The target is Peptidase M15 from Oceanicaulis sp.

Target sequence: MTSPWLRANKVRFHKTGPALIGGDTMTTHISTHFTWREATHSDTAVRRGLRNDPDDAVKQAIEDAAHGLEGVRSLLGDKPIDITSWYRSPEVNAAVGGSKTSDHITGYAADFRPRAMNAYQAAKMIEASPLMFDQLIWYPAQDRLHISFAPKLRREVMTKRQSATYAKGLDA

Starting binder sequence: MSPREIARQLADIREAINDLVDFLRHGGGPGGDREFQRLIQRIAFLLFYFVEQVRRSRRRRRR

The predicted pose of the binder on its target:
């Protein structure tokens, strides 16, 4: 069986892998290249003693987003991408000044830096591809991308420069 | 991509389609539209991944 995506989407699949920790080894991996640690670790949560534990609905959204991120990884050349932020509990999101409607709260959005190219090049490739995403935001100052796989799949593309409002498109 | 890998990815796509069929046969629940969108999205992601893996395999052969 080669697709952890379907196995991750079915509770029954989680019972068949070799144990890293006694019992259910699938608790460490969401998909082939993405882990629950990448999805749930928050430096802010550690620093402030906040919980960052997704509920079942958020876990499902995280799994769905991981499938989208596998597509991104493949599109960008099958090289690692570094997750810098993914799930934010309401408490963590408030602590970082995030919007109350942020897709990080639902588990559908991740921020990342591609290793094989800069964020702009990756954003151009994602925009030009048929990948179904909801929102893509390029942050030039941080060389970083935000991508959301929320079910509306609007393919909204924005740029957020350091001191500016959000601008439509990548070349703004 | 090997024939075995192709077969495995196509089996994953078939399973995702079967899940959608099962959902539709049961008429959906209180979150019907949302679950429908999730099931469609899963199929779309598996297809995208398959196409990208095939494209990458063909590119390596040309080089």
């Amino acid at each position: 069986m080669t697709s952890p995506w379907l196995r991750a989407n079915k509770v029954r699949f989680h019972k068949t892998g070799p144990a890293l920790i006694g019992g259910d080894t699938m608790t460490t991996h969401i998909s082939t290249h993405f882990t629950w640690r990448e999805a749930t670790h928050s430096d802010t949560a550690v620093r402030r003693g906040l919980r960052n534990d997704p509920d079942d609905a958020v876990k499902q959204a995280i799994e769905d987003a991981a499938h989208g991120l596998e597509g991104v990884r493949s599109l960008l050349g099958d090289k690692p991408i570094d997750i810098t932020s993914w799930y934010r509990s309401p408490e963590v999101n408030a602590a970082v000044g995030g919007s109350k409607t942020s897709d990080h709260i639902t588990g559908y959005a991740a921020d990342f830096r591609p290793r094989a190219m800069n964020a702009y090049q990756a954003a151009k490739m994602i925009e030009a591809s048929p990948l179904m995403f909801d929102q893509l935001i390029w942050y030039p100052a941080q060389d970083r991308l935000h991508i959301s796989f929320a079910p509306k799949l609007r393919r909204e593309v924005m740029t957020k420069r350091q001191s500016a409002t959000y601008a439509k498109g990548l070349d703004a | 991509m090997s024939p075995r890998e192709i077969a495995r990815q196509l089996a994953d796509i078939r399973e995702a389609i079967n899940d959608l069929v099962d959902f539709l046969r049961h008429g959906g629940g209180p979150g019907g539209d949302r679950e429908f969108q999730r099931l469609i999205q899963r199929i779309a992601f598996l297809l995208f991944y398959f196409v990208e893996q095939v494209r990458r395999s063909r590119r390596r052969r040309r080089r």

All structures and binding effects described here are computed, not measured.

Q: What happens with lysine in place of Arg38, on the binder's second helix?

A: The design ranks lower. Arg38 lies against the target's Gln60 and Asp64 and forms a salt bridge with Asp64, whereas the lysine design has no reliable placement. Lysine keeps the charge, so arginine's reach and broad hydrogen-bonding tip may be what matter.

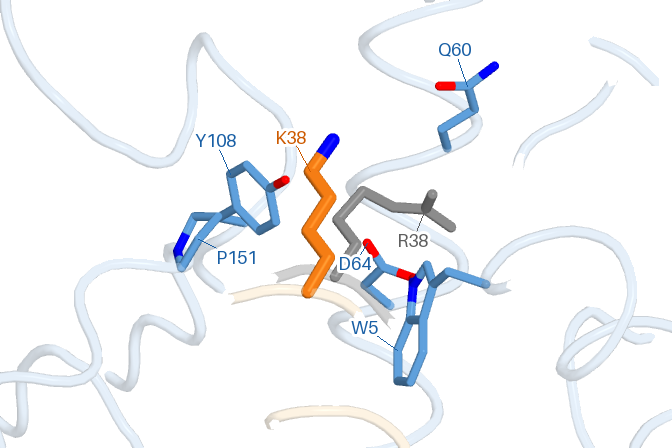
Lysine in place of Arg38 near the target's Gln60 and Asp64, with the old side chain gray, the new one orange and target residues blue. Each close-up shows one of several predicted models, with close polar atoms joined by dashes; the text goes by what most predictions agree on, which may be fewer bonds.

Q: What about phenylalanine in place of Asp19, on the binder's first helix?

A: This is predicted to be tolerated, with about the same rank. Asp19 only grazes the target's Lys10. The phenylalanine rests on the target's Arg7 and Ala8 as the binder shifts, but the added contact brings no gain, and the starting design stays.

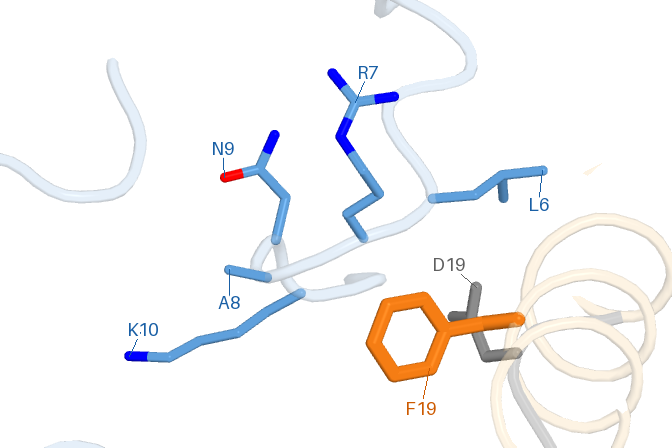
Phenylalanine in place of Asp19, with the target's Arg7, Ala8 and Lys10.

Q: How does the binder fare with valine in place of Glu15?

A: Its rank is essentially unchanged, and valine is not adopted. This first-helix glutamate just brushes the target's Lys10, and valine makes no lasting contact, so there is probably little to lose.

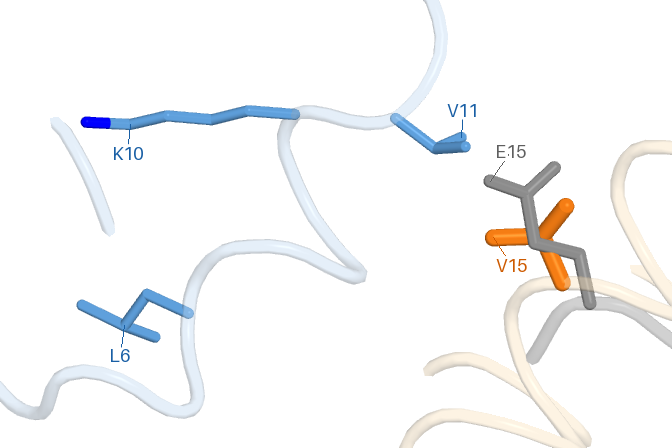
Valine in place of Glu15, with the target's Leu6, Lys10 and Val11.

Q: What follows from serine in place of Glu15 and histidine in place of Phe48?

A: The pair is predicted to be very damaging, leaving the binder's position uncertain. Phe48, on the second helix, sits in a largely nonpolar patch formed by the target's Gly71, Leu75, Ser129, Pro130 and Leu131. Since position 15 accepts valine, the polar histidine is the likelier cause, though it is not tested alone.

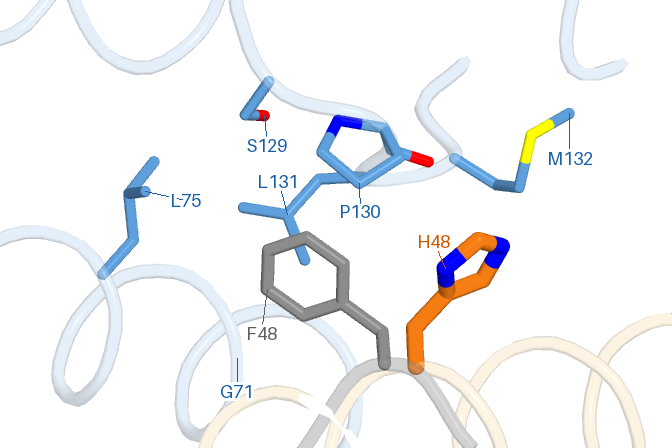
Histidine in place of Phe48, among the target's Gly71, Leu75, Pro130 and Leu131.

Q: And lysine in place of Ala16, with glycine in place of Phe48?

A: This design ranks lower, with no dependable model of the complex. Ala16 has no regular contact with the target. Glycine removes the ring from the nonpolar patch and tends to loosen helices, either of which could hurt, but the lysine may contribute too.

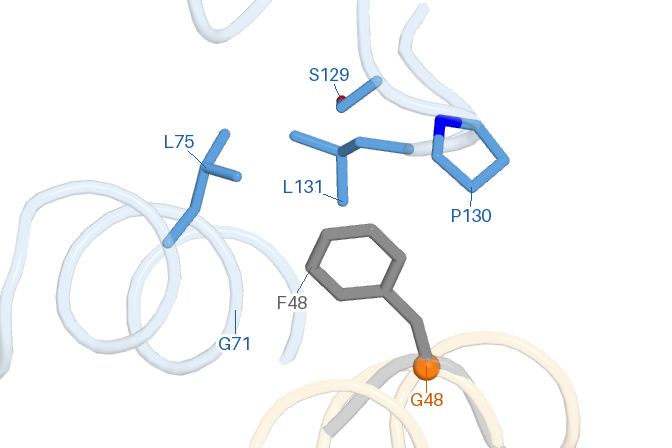
Glycine in place of Phe48, overlaid on the earlier pose beside the target's Gly71, Leu75 and Pro130.

Q: What comes of glutamate in place of Ala11, with lysine in place of Arg38?

A: The combination is predicted to be damaging. Ala11, on the first helix, has no stable target contact, while Arg38 pairs with the target's Asp64. The binder's placement becomes uncertain, as with Lys38 alone, so that change could be explanation enough.

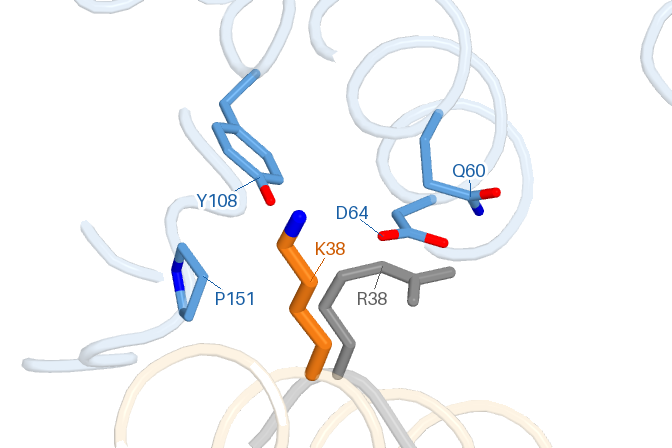
Lysine in place of Arg38, with the target's Gln60, Asp64 and Tyr108.

Q: How do glutamine in place of Arg8 and tyrosine in place of Asp12 perform?

A: They rank lower, and the complex is no longer modelled reliably. Neither original first-helix residue touches the target consistently, so the contacts do not explain the drop.

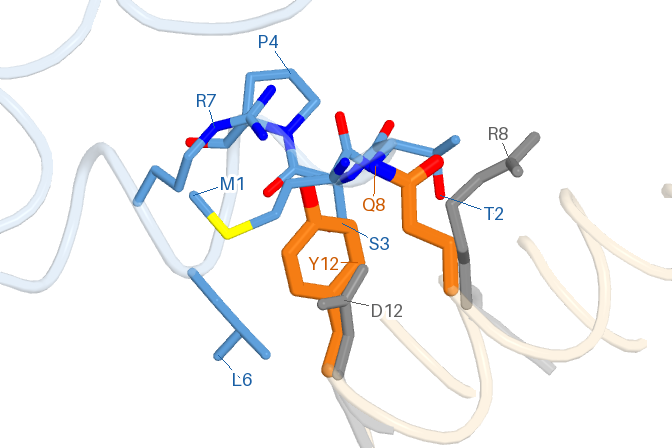
Glutamine in place of Arg8 and tyrosine in place of Asp12, overlaid on the earlier pose near the target's Met1, Leu6 and Arg7.

Q: What about lysine in place of Asp12 and leucine in place of Ala16?

A: A lower rank results, with no clear binding position. Neither original residue has a target contact to lose. An effect on the binder's own fold is possible, but unproven.

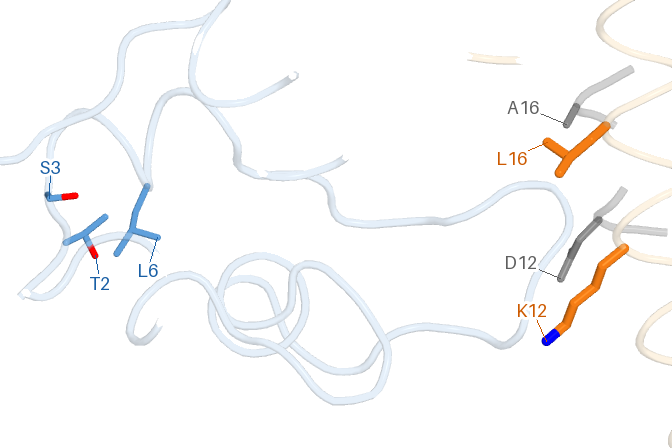
Lysine in place of Asp12 and leucine in place of Ala16, with the target's Thr2, Ser3 and Leu6.

Q: What is the effect of serine in place of Asp12 and glutamate in place of Arg42?

A: The design ranks far lower and cannot be placed with confidence. Asp12 makes no persistent contact, and Arg42, on the second helix, only skims the target's Gln60. Reversing its charge might be unfavorable near the target's acidic Asp64, but these sparse contacts do not account for so large a fall.

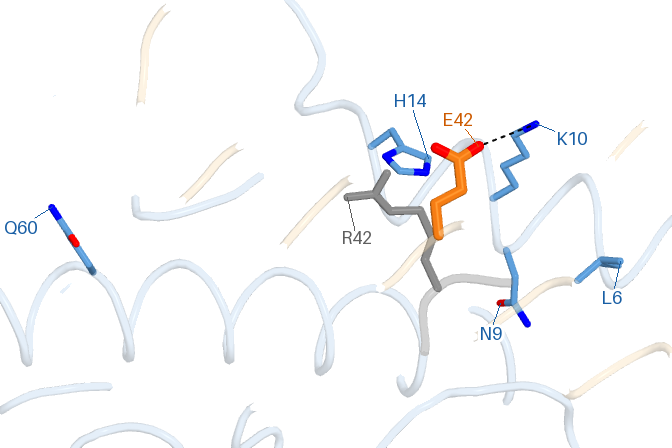
Glutamate in place of Arg42, with the target's Lys10, His14 and Gln60.

Q: What does leucine in place of Phe45 do, in the middle of the second helix?

A: It is predicted to be advantageous, and this becomes the best design so far. Phe45 contacts the target's His67, Gly68, Met132 and Phe149, and leucine keeps all but Met132. The binder shifts, bringing its Leu46 onto the target's His67 and its Tyr49 onto Gly71. The smaller, still hydrophobic side chain may let the helix settle more snugly.

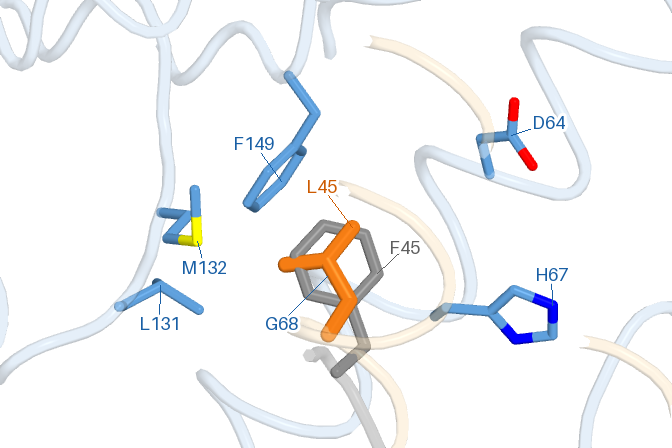
Leucine in place of Phe45, among the target's His67, Gly68, Met132 and Phe149.

Q: Building on Leu45, what about tyrosine in place of Gln37 and leucine in place of Tyr49?

A: This ranks below the best design so far. Gln37 lightly touches the target's Pro151, while tyrosine there finds no steady partner. Tyr49 spans the target's Glu70, Gly71 and Ser74, but Leu49 meets Leu75 instead, with the binder sitting differently. Tyrosine's ring and hydroxyl may suit that partly polar surface better, although either change could be responsible.

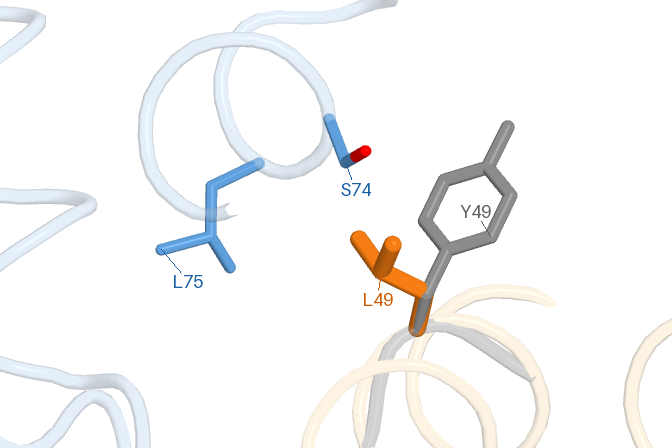
Leucine in place of Tyr49 near the target's Ser74 and Leu75, with the old binder overlaid on the new pose.

Q: How do leucine in place of Arg42 and asparagine in place of Leu46 fare?

A: Together they are predicted to be severely damaging. In the best design so far, both original residues lean on the target's His67; after the changes, no reliable arrangement emerges. Shortening one side chain and making the other polar may strip away that packing.

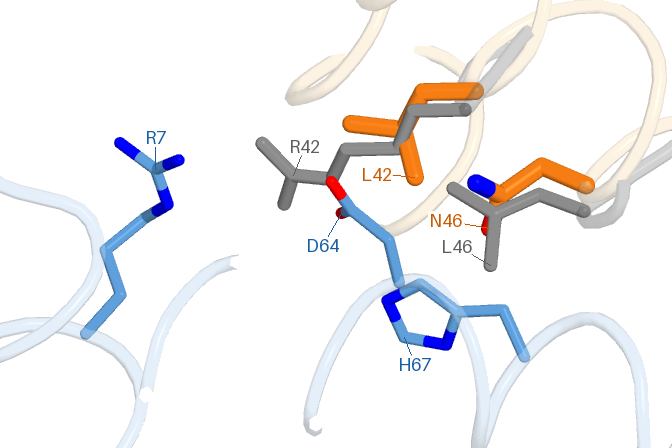
Leucine in place of Arg42 and asparagine in place of Leu46, overlaid on the earlier pose by the target's Arg7, Asp64 and His67.

Q: What about threonine in place of Arg42, on its own?

A: The rank falls sharply, and the binder's position is unresolved. Arg42 lies near the target's like-charged Arg7, yet removing that possible repulsion brings no net benefit. Its long reach to His67 or its charge may matter more, which also fits the designs with glutamate and leucine here.

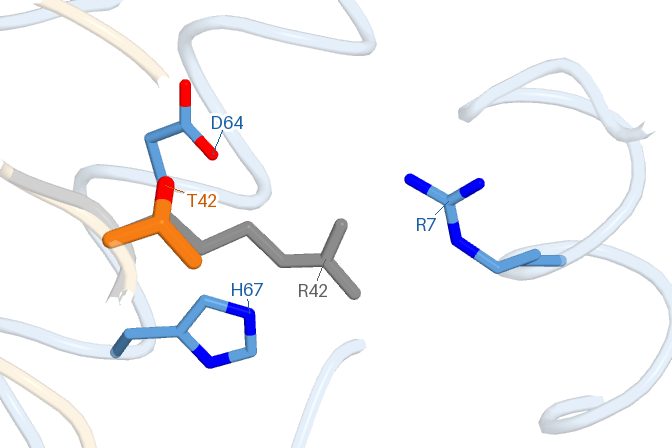
Threonine in place of Arg42, overlaid on the earlier pose by the target's Arg7, Asp64 and His67.

Q: What happens with phenylalanine in place of Leu45 and histidine in place of Glu52?

A: The design ranks much lower, without a trustworthy placement. It gives up leucine's fit against the target's His67, Gly68 and Phe149, and replaces a second-helix glutamate that rests on the target's Leu75. Phe45 is already known to rank below leucine, but it allows a defined complex in the starting design, so histidine probably adds to the loss.

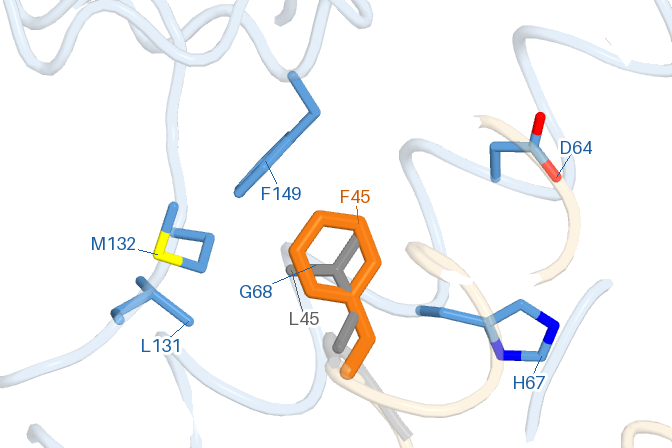
Phenylalanine in place of Leu45, among the target's His67, Gly68, Met132 and Phe149.

Q: What is the result of lysine in place of Glu15 and leucine in place of Arg56?

A: The pair ranks higher, and both changes are carried forward. With Leu45 present, Glu15 forms a salt bridge with the target's Arg7, while Lys15 has no lasting contact. Late in the second helix, leucine gives up Arg56's salt bridge to the target's Asp78 but still lies against Ser74 and Asp78. The binder's Glu52 also gains contact with Ser74. Better packing may outweigh the lost charge pairs, though neither change can be credited alone.

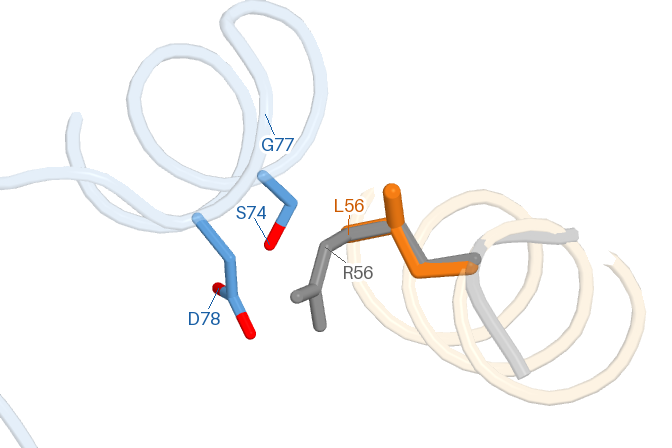
Leucine in place of Arg56, with the target's Ser74, Gly77 and Asp78.

Q: What about adding histidine in place of Gln9 and asparagine in place of Gln41?

A: These changes are predicted to be advantageous, giving a new best design so far. Position 9, on the first helix, has no steady target contact before or after. On the second helix, the shorter Asn41 hydrogen-bonds to the target's backbone at Pro151 instead of Phe149, and stays against Leu153. The binder's Gln37 gains packing on Pro151 and its Tyr49 a hydrogen bond to Glu70, while Tyr49 leaves the target's Ser74 and the binder's Ala44 leaves Met132. This rearrangement suggests a role for asparagine, but it is not tested separately.

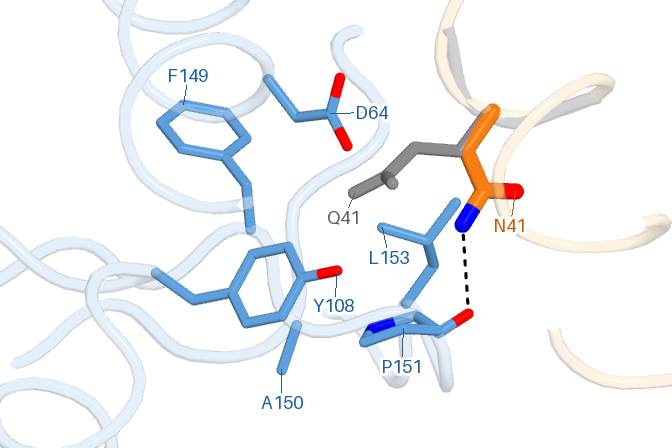
Asparagine in place of Gln41, with the target's Phe149, Pro151 and Leu153.

Q: How does tyrosine in place of Ala44 compare?

A: It is predicted to be tolerated, ranking about level, and is not kept. This second-helix alanine scarcely reaches the target's Met132, whereas tyrosine lies against it. There seems to be room for a ring, but no reward for it.

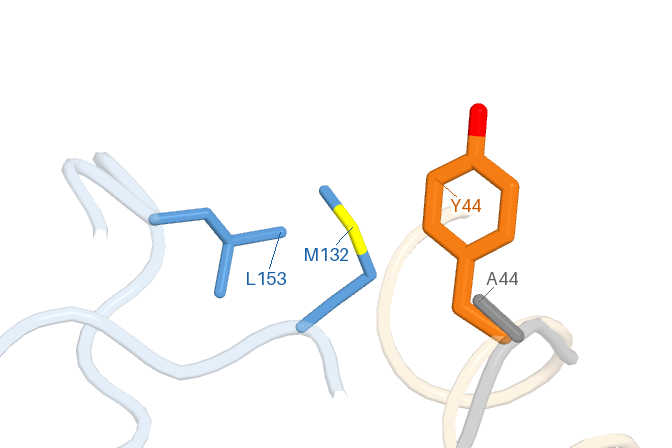
Tyrosine in place of Ala44, with the target's Met132 and Leu153.

The best design overall carries His9, Lys15, Asn41, Leu45 and Leu56. It ranks far above the start, and its interface is predicted with confidence.

Final binder sequence: MSPREIARHLADIRKAINDLVDFLRHGGGPGGDREFQRLINRIALLLFYFVEQVRLSRRRRRR

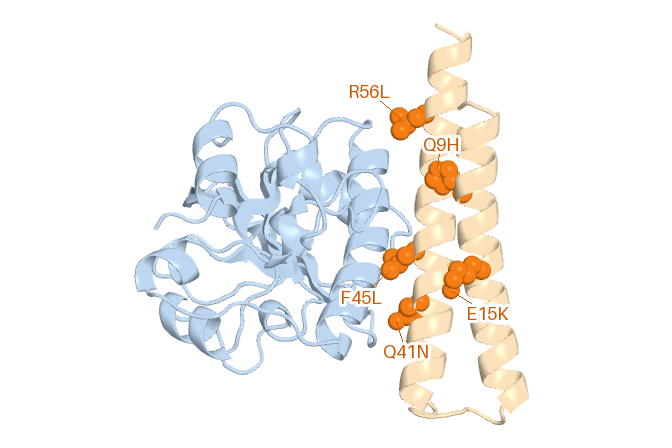
The final complex, with the target pale blue, the binder pale orange and side chains that differ from the start as orange spheres.

The predictions favor an interface carried by the binder's second helix. Its center is hydrophobic: leucine rather than phenylalanine at 45 against the target's His67, Gly68 and Phe149, Leu46 on His67, and Phe48 in the patch around Leu75, Pro130 and Leu131. Arginine is preferred at 38, pairing with the target's Asp64, and at 42, reaching His67.

With less direct evidence, the models favor a short amide at 41 for the target's Pro151 backbone, tyrosine at 49 for Glu70, and leucine at 56 against Ser74, Gly77 and Asp78. The binder's Glu52 rests on the target's Ser74 and Leu75, its Gln53 hydrogen-bonds to Ser74 and Asp78, and its Arg60 forms a salt bridge with Asp78.

The predictions argue against lysine at 38, shorter or acidic residues at 42 and, from paired changes only, histidine or glycine at 48. Extra bulk at 19 or 44 adds contact without predicted benefit, and first-helix changes can be costly even where they remove no target contact.